# Editing a nanobody against a DUF952 protein

The starting design was a 116-residue nanobody (VHH) modelled against a DUF952 domain-containing protein from Saccharomycetales. All structures and binding effects described here were computed, not measured in a laboratory.

Target sequence: MVLYKILNEAPAEAAKDGSVPASTVLPLTPLDAKDGFIHLSTGDQLEGTLNAFFSDSTSVVLLYIDAPNSKESPILEGKTGNRPDSIIKWDWVESRKTYFAHIYGNLTNGDITKVVSITKSGARWENLDL

Starting nanobody: QVQLVESGGGLVQPRGSLRLSCAASGFTLNGYITSWYRQAPGKEREMVSTIVIKTGIINYSDSVKGRFTISRDNAKNTVYLHMNSLKPEDTAVYYCNANIAGRNPWGQGTQVTVSS

Predicted structure:
């Protein structure tokens, strides 16, 4: 399944033009560092998350992360080779009343399949072109 | 200034043991992700083990599970890698990494050589 990391801008470490080694570690956002895990969204969760936390932004960057299909289980599985920092755990988020995927470890360039900018089509985030 | 220094590498026989140390200065490891990576000649750098300091979640690559143990000493601001049952394929330069918001400091590396 595809999971998404929402960023205001793409860090240089995320480049997919062949200039960045796959093992290159992406820097944590301040929020991810504070919480101790990397926040991800499913495709179905993007619109809600963008409107809740990125409503003042006119554009964002999505990092596409190909992950094991584990939404029926809270148990994480590493996705990319011998890299335990690609392990995804589904945690209950009480304020949203649903499970969100979190990476407990590092995200590397090799974990990213695609980097896409998206723009807000109107007053709110909607009709996302994924 | 933010710095990581690895130590404890060396030459060891197969099935032997070794302990690597990663000492941090200029920042506290608390609240960060600390990892051990290794790079063998002609190969890409690969992750060996990760500890998420805030949550205590530890993970290992499949190639080292059951043989290697990551641990920390917060008083010494240091993370360790205990390597047991060493194999020739564990021969590599071992690097420590800390992921700090906006920064990814790396150590200089320490050589581990497992003789065949």
């Amino acid at each position: 399944m595809v999971l998404y990391k929402i960023l205001n801008e793409a860090p240089a470490e995320a480049a997919k033009d062949g200039s960045v080694p796959a093992s290159t570690v992406l820097p944590l956002t301040p929020l991810d560092a504070k919480d101790g895990f990397i926040h991800l969204s499913t495709g179905d969760q993007l619109e809600g998350t963008l409107n809740a936390f990125f409503s003042d932004s006119t554009s964002v960057v999505l990092l596409y992360i190909d992950a094991p299909n584990s939404k029926e289980s809270p148990i994480l599985e590493g996705k990319t080779g011998n890299r335990p920092d690609s392990i995804i755990k589904w945690d209950w988020v009480e304020s949203r009343k649903t499970y969100f995927a979190h990476i407990y470890g590092n995200l590397t360039n090799g974990d990213i399949t695609k980097v896409v900018s998206i723009t807000k089509s109107g007053a709110r985030w909607e009709n996302l072109d994924l | 200034q933010v710095q990581l220094v690895e130590s404890g590498g060396g030459l060891v026989q197969p099935r032997g043991s070794l302990r690597l140390s990663c000492a941090a200065s200029g920042f506290t490891l608390n609240g960060y992700i600390t990892s051990w990576y290794r790079q063998a000649p002609g190969k890409e750098r690969e992750m060996v083990s990760t500890i998420v300091i805030k949550t205590g979640i530890i993970n290992y690559s499949d190639s080292v599970k059951g043989r290697f143990t990551i641990s920390r000493d917060n008083a010494k601001n240091t993370v360790y890698l205990h390597m047991n049952s060493l194999k020739p394929e564990d021969t590599a330069v071992y690097y420590c990494n800390a992921n700090i918001a906006g920064r990814n400091p790396w150590g200089q590396g320490t050589q581990v050589t497992v003789s065949s």

Residues are numbered sequentially along each chain, not by an antibody scheme.

The nanobody sat mostly on target loops. In CDR1, Ile33 lay against target Leu28 and Gly105, and Ser35 hydrogen-bonded to target Asn106. CDR2 gathered Val52, Thr55 and Ile57 around target Tyr104, on a strand. In CDR3, Asn99 and Asn104 hydrogen-bonded to the target backbone between Val25 and Leu28.

Each step edited the best nanobody so far, called the template, and was compared with it.

## Step 1: Ile33 to Gln

The predicted effect of Ile33 to Gln on binding was a reduction. Isoleucine had rested on target Leu28 and Gly105, whereas the glutamine variant could not be placed reliably. A polar amide probably suited this nonpolar patch poorly.

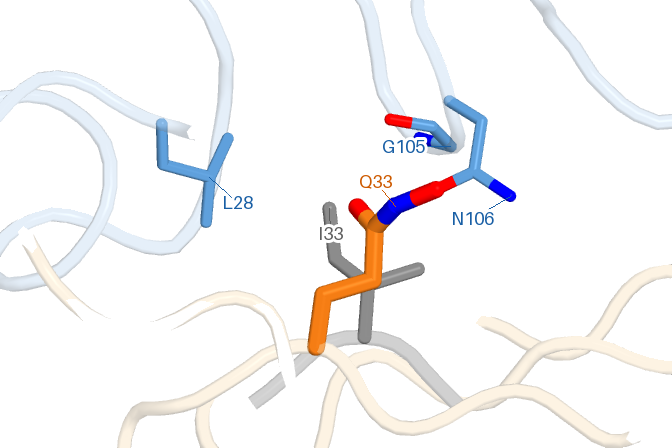
Ile33 to Gln, with the old side chain gray, the new one orange, and target Leu28, Gly105 and Asn106 blue. Here and below, any dashes link polar atoms that lie close in one sampled model; the text follows the consensus of the predictions, so the two can differ.

## Step 2: Ile100 to Thr

Checked in silico, Ile100 to Thr looked like an upgrade, and it entered the template. Both side chains only grazed target Leu28 from CDR3, and binder Asn99 lost its packing on target Pro27, so the contacts did not explain the gain.

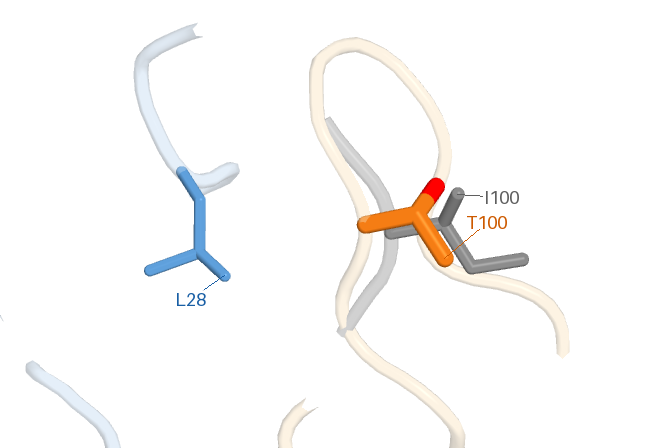
Ile100 to Thr beside target Leu28.

## Step 3: Thr50 to Asn

Thr50 to Asn weakened predicted binding and was dropped. This CDR2 threonine had brushed target Asp85 and Gly105; asparagine made no lasting contact. Binder Ile57 gained target Lys89, but binder Ala101 left target Pro30 and binder Asn104 lost its hydrogen bond to target Val25, suggesting an indirect cost in CDR3.

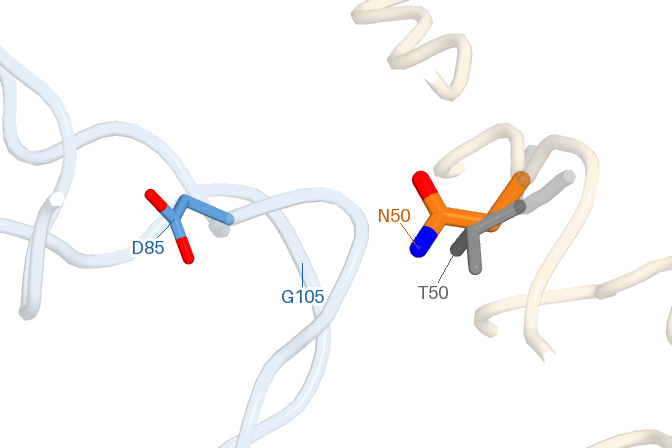
Thr50 to Asn near target Asp85 and Gly105.

## Step 4: Asn59 to Trp

Against the template, the computed effect of Asn59 to Trp was a large reduction in binding. This CDR2 asparagine had touched target Ile87 and hydrogen-bonded to the backbone of target Tyr104. No dependable pose emerged with tryptophan, whose ring may have been too bulky here.

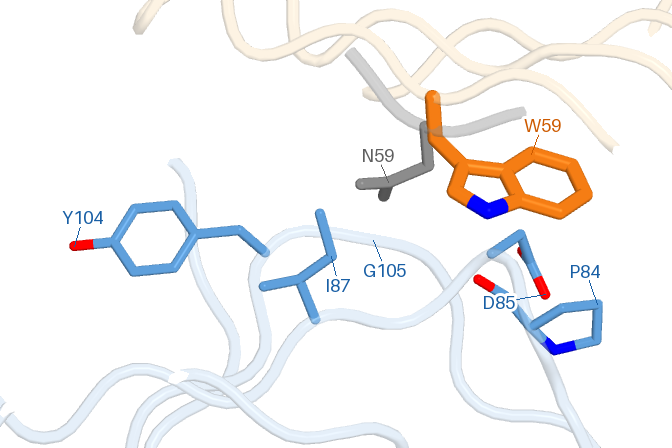
Asn59 to Trp near target Asp85, Ile87 and Tyr104.

## Step 5: Ser35 to Arg and Asn104 to Asp

In the model, Ser35 to Arg with Asn104 to Asp looked like a major downgrade. The original residues had hydrogen-bonded to target Asn106 and the target Val25 backbone, respectively, and the variant's placement was uncertain. Crowding by arginine or either new charge could have been responsible.

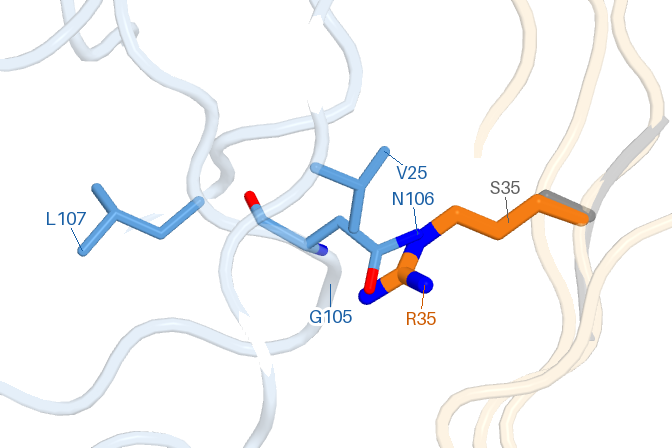
Ser35 to Arg, overlaid on the earlier pose, near target Val25, Gly105 and Asn106.

## Step 6: Ile57 to Leu and Gly102 to Ser

Together, Ile57 to Leu and Gly102 to Ser were predicted to weaken binding. Leucine still lay on target Tyr104, while serine lost glycine's faint touch on target Leu28. Binder Asn59 also lost its hydrogen bond to target Tyr104, and binder Ala101 left target Pro30. Neither edit was kept.

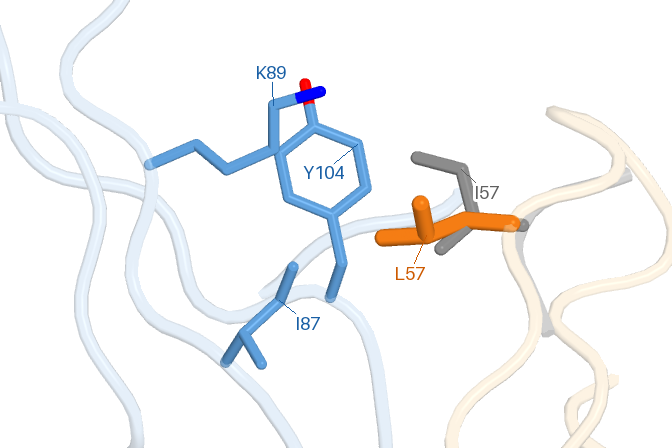
Ile57 to Leu beside target Ile87, Lys89 and Tyr104.

## Step 7: Thr55 to Asn and Thr100 to Ser

The modelled effect of Thr55 to Asn with Thr100 to Ser was an improvement, and both were carried forward. Asn55 preserved the packing on target Tyr104 and added a hydrogen bond to the backbone of target Gly36. Ser100 only skimmed target Pro27, Leu28 and Ala33. The amide's longer reach was a plausible cause, although neither edit was tested alone.

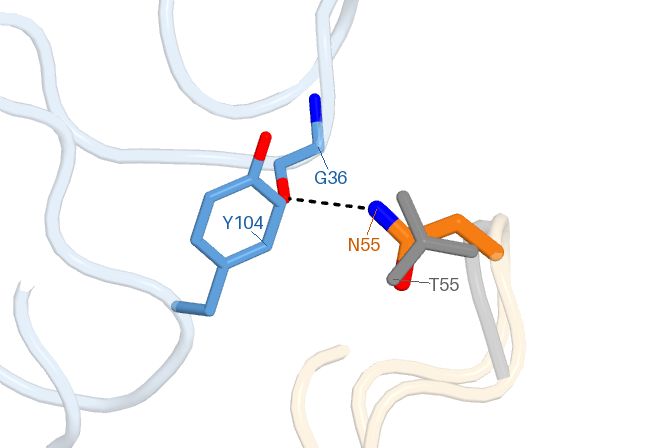
Thr55 to Asn beside target Gly36 and Tyr104.

## Step 8: Asn55 to Thr and Ala101 to Pro

By computation, Asn55 to Thr with Ala101 to Pro looked like a severe downgrade. The edits removed the amide bonded to target Gly36 and the alanine resting on target Pro30, leaving no trustworthy pose. Earlier templates had tolerated Thr55, so suspicion fell more on proline constraining CDR3.

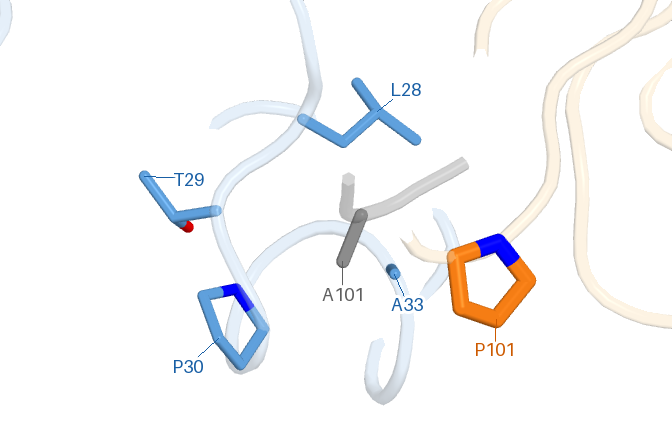
Ala101 to Pro, overlaid on the earlier pose, near target Leu28, Thr29 and Pro30.

## Step 9: Gly31 to Asn and Ile57 to Val

Gly31 to Asn with Ile57 to Val strengthened predicted binding, and both joined the template. Asn31 in CDR1 hardly touched target Ala33, like glycine before it. Val57 held target Tyr104 but no longer reached target Lys89, and binder Asn59 and Asn104 lost hydrogen bonds to the target backbone. These contacts left the gain unexplained.

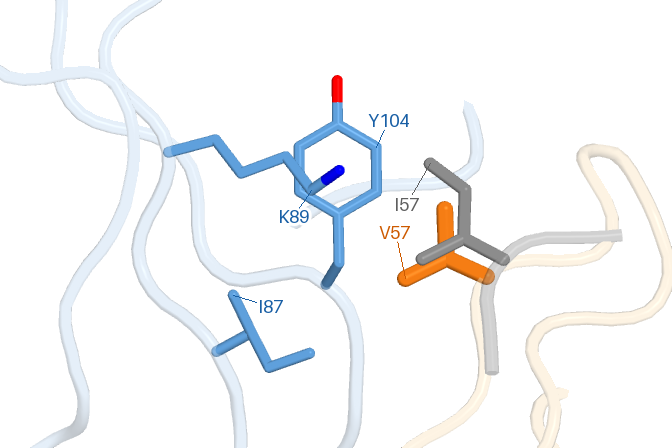
Ile57 to Val beside target Ile87, Lys89 and Tyr104.

## Step 10: Ile33 to Val and Asn99 to Lys

The expected effect of Ile33 to Val with Asn99 to Lys was a steep reduction in binding. Ile33 had covered target Leu28, Gly105 and Asn106, while Asn99 had hydrogen-bonded to target Asn106 and the target Leu26 backbone. The variant found no convincing placement, perhaps because valine filled less space or lysine could not reproduce the amide's bonds.

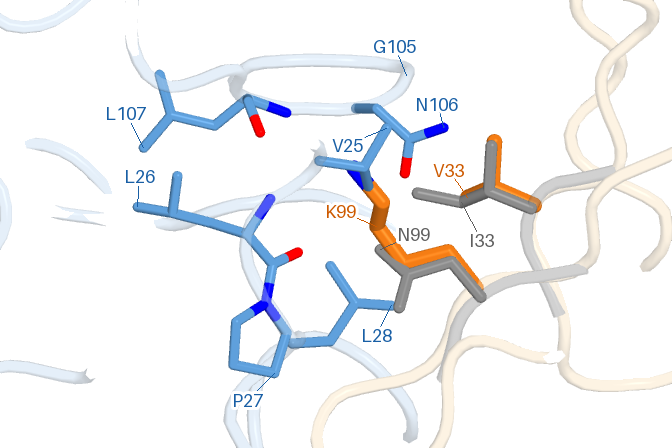
Ile33 to Val and Asn99 to Lys, overlaid on the earlier pose, near target Leu26, Leu28 and Asn106.

## Step 11: Ile33 to Gln and Lys54 to Ile

Tested in silico, Ile33 to Gln with Lys54 to Ile looked like a large downgrade. Lys54 in CDR2 had lain along target Lys34, Asp35 and Gly36, hydrogen-bonding to the Lys34 backbone, which an isoleucine side chain cannot do. The pose was unresolved, but Gln33 alone had already had that effect, so the share due to Ile54 was unclear.

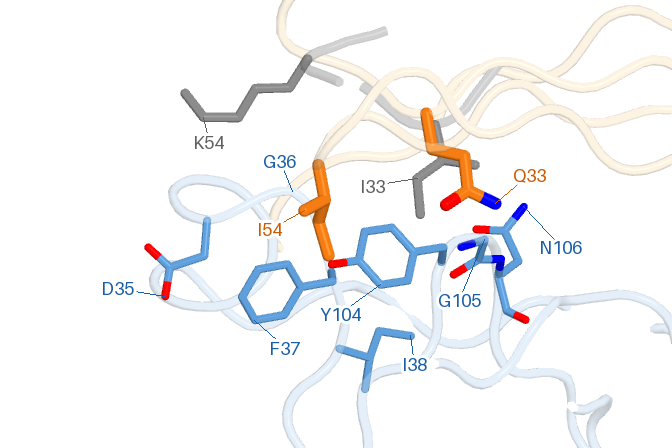
Ile33 to Gln and Lys54 to Ile, overlaid on the earlier pose, near target Asp35, Gly36 and Gly105.

## Step 12: Lys54 to Val and Ser100 to Tyr

Lys54 to Val with Ser100 to Tyr greatly weakened modelled binding. Valine lost the hydrogen bond to target Lys34 and scarcely reached target Asp35 and Gly36, while tyrosine found no steady partner. Binder Ala101 left target Pro30, although binder Asn99 and Asn104 gained contacts. Losing lysine's reach to the end of the target helix probably contributed.

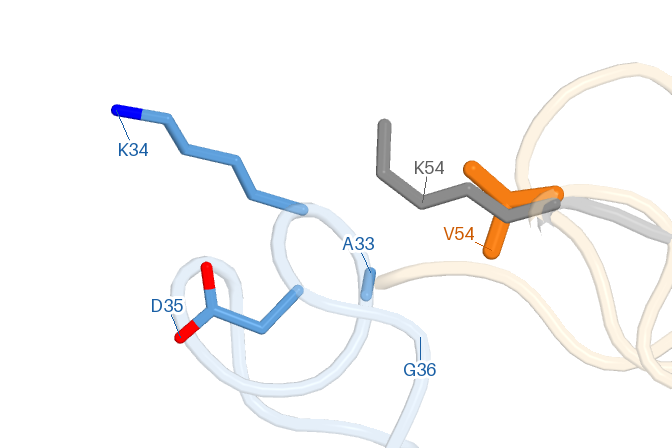
Lys54 to Val near target Lys34, Asp35 and Gly36.

## Step 13: Leu29 to Ser

The predicted effect of Leu29 to Ser on binding was an improvement, and the variant became the template. Neither residue steadily touched the target. However, binder Asn31 now met target Lys34, and binder Asn99 regained target Pro27 and a hydrogen bond to the target Leu28 backbone. Binder Lys65 no longer sat near the like-charged target Lys79, though binder Lys54 lost some packing. This CDR1 edit may have let the loops settle differently.

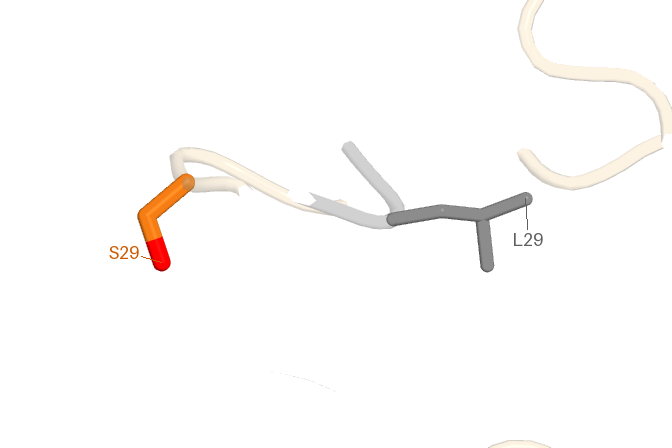
Leu29 to Ser, with the old binder overlaid on the new pose and no target residue close enough to draw.

## Step 14: Thr50 to Asn and Val57 to Ile

In the calculations, Thr50 to Asn with Val57 to Ile looked like a wash, so the template stood. Asn50 now hydrogen-bonded to the backbone of target Asp85, which threonine had only brushed, and Ile57 kept valine's contact with target Tyr104. Asn50 had found no partner in step 3, so its behaviour apparently depended on its surroundings.

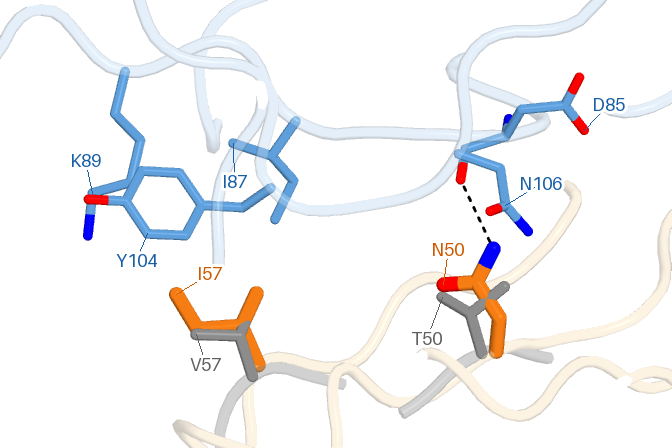
Thr50 to Asn and Val57 to Ile near target Asp85, Ile87 and Tyr104.

## Step 15: Asn59 to Ile and Ala101 to Tyr

Asn59 to Ile with Ala101 to Tyr weakened computed binding. Ile59 lay against target Ser86 and Ile87 but lacked asparagine's hydrogen bond to the target Asp85 backbone. Tyr101 touched target Thr29 as well as Pro30, while binder Asn99 lost its bond to target Leu28. The added packing seemingly did not repay the lost hydrogen bonds.

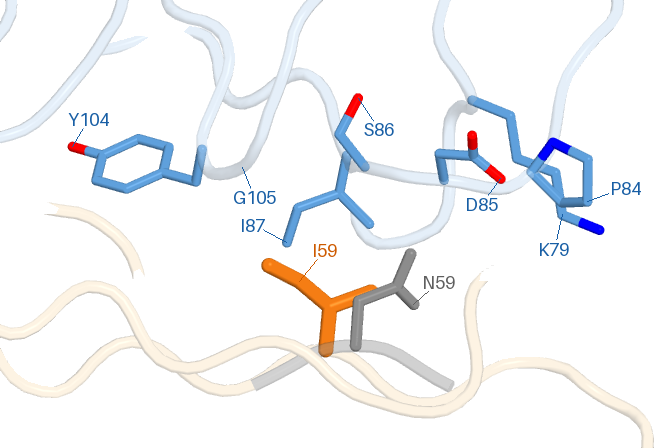
Asn59 to Ile near target Asp85, Ser86 and Ile87.

## Step 16: Asn59 to Lys and Ala101 to Tyr

The modelled effect of Asn59 to Lys with Ala101 to Tyr was a reduction in binding. Lys59 exchanged the bond to target Asp85 for a salt bridge with target Glu77, and Tyr101 stayed on target Pro30. Binder Asn99 and Gly102 both lost hydrogen bonds to target Leu28. Tyrosine may have displaced CDR3 here and in step 15, but it was never tried alone.

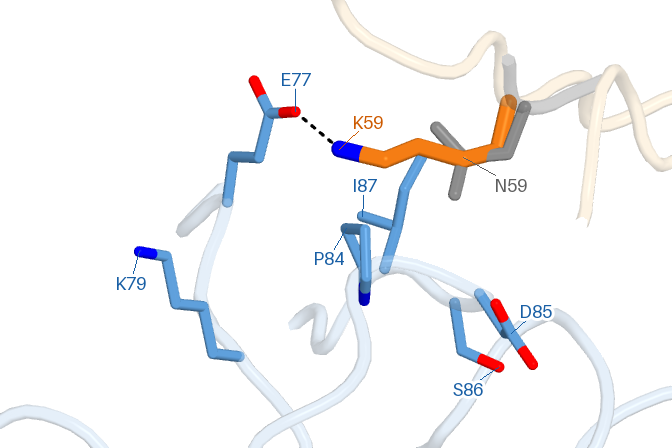
Asn59 to Lys near target Glu77, Pro84 and Ile87.

## Step 17: Asn99 to Val and Gly102 to Met

Checked computationally, Asn99 to Val with Gly102 to Met looked like a downgrade. Valine still touched target Val25 and Pro27 but gave up the hydrogen bonds to target Leu26, Leu28 and Asn106. Methionine lost glycine's backbone pairing with target Leu28. Either loss could have explained the result.

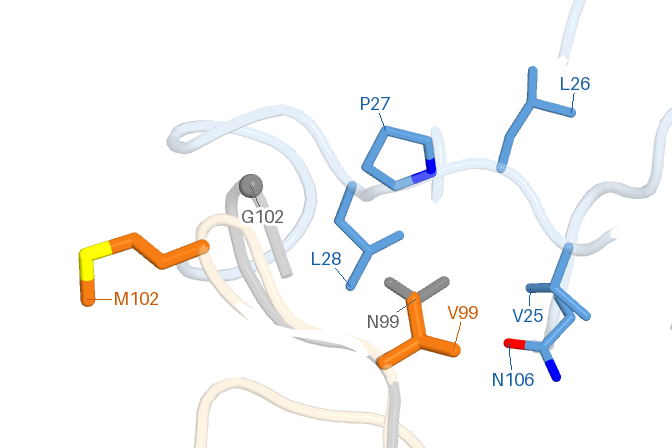
Asn99 to Val and Gly102 to Met near target Leu26, Leu28 and Asn106.

## The final design and what the target wants

The best design was the template from step 13, with a confidently modelled interface and far better predicted binding than the start. Its net edits were Leu29 to Ser, Gly31 to Asn, Thr55 to Asn, Ile57 to Val and Ile100 to Ser.

Final nanobody: QVQLVESGGGLVQPRGSLRLSCAASGFTSNNYITSWYRQAPGKEREMVSTIVIKNGVINYSDSVKGRFTISRDNAKNTVYLHMNSLKPEDTAVYYCNANSAGRNPWGQGTQVTVSS

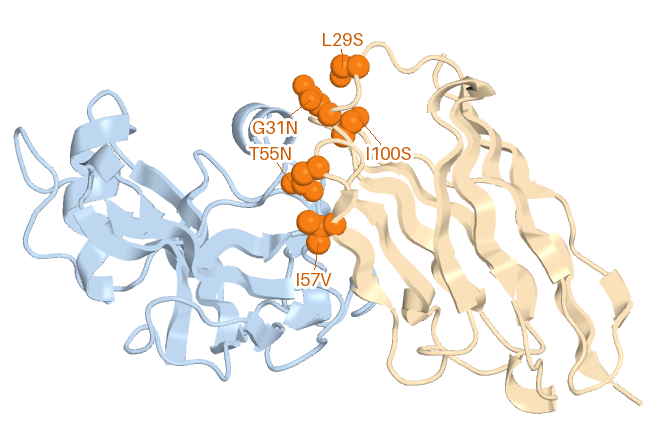
The final complex, with the target pale blue, the binder pale orange and the side chains that differ from the start as orange spheres.

The predictions favored polar binder side chains that could reach the target's backbone: Asn99 to target Leu26 and Leu28, Asn59 to target Asp85, Asn55 to target Gly36, and the long Lys54 to target Lys34. They also favored aliphatic packing, with binder Ile33 on target Leu28 and binder Val52 and Val57 on target Tyr104. Small residues suited binder positions 35 and 100 to 102, beside target Asn106 and the target's Leu28 to Pro30 stretch.

The predictions argued against glutamine at binder position 33, replacing Lys54, Asn59 or Asn99, and adding bulk or proline at the small positions, although much of that evidence came from paired edits. Extra packing or a new salt bridge was not enough when hydrogen bonds to the target backbone were lost around Leu28 and Asp85.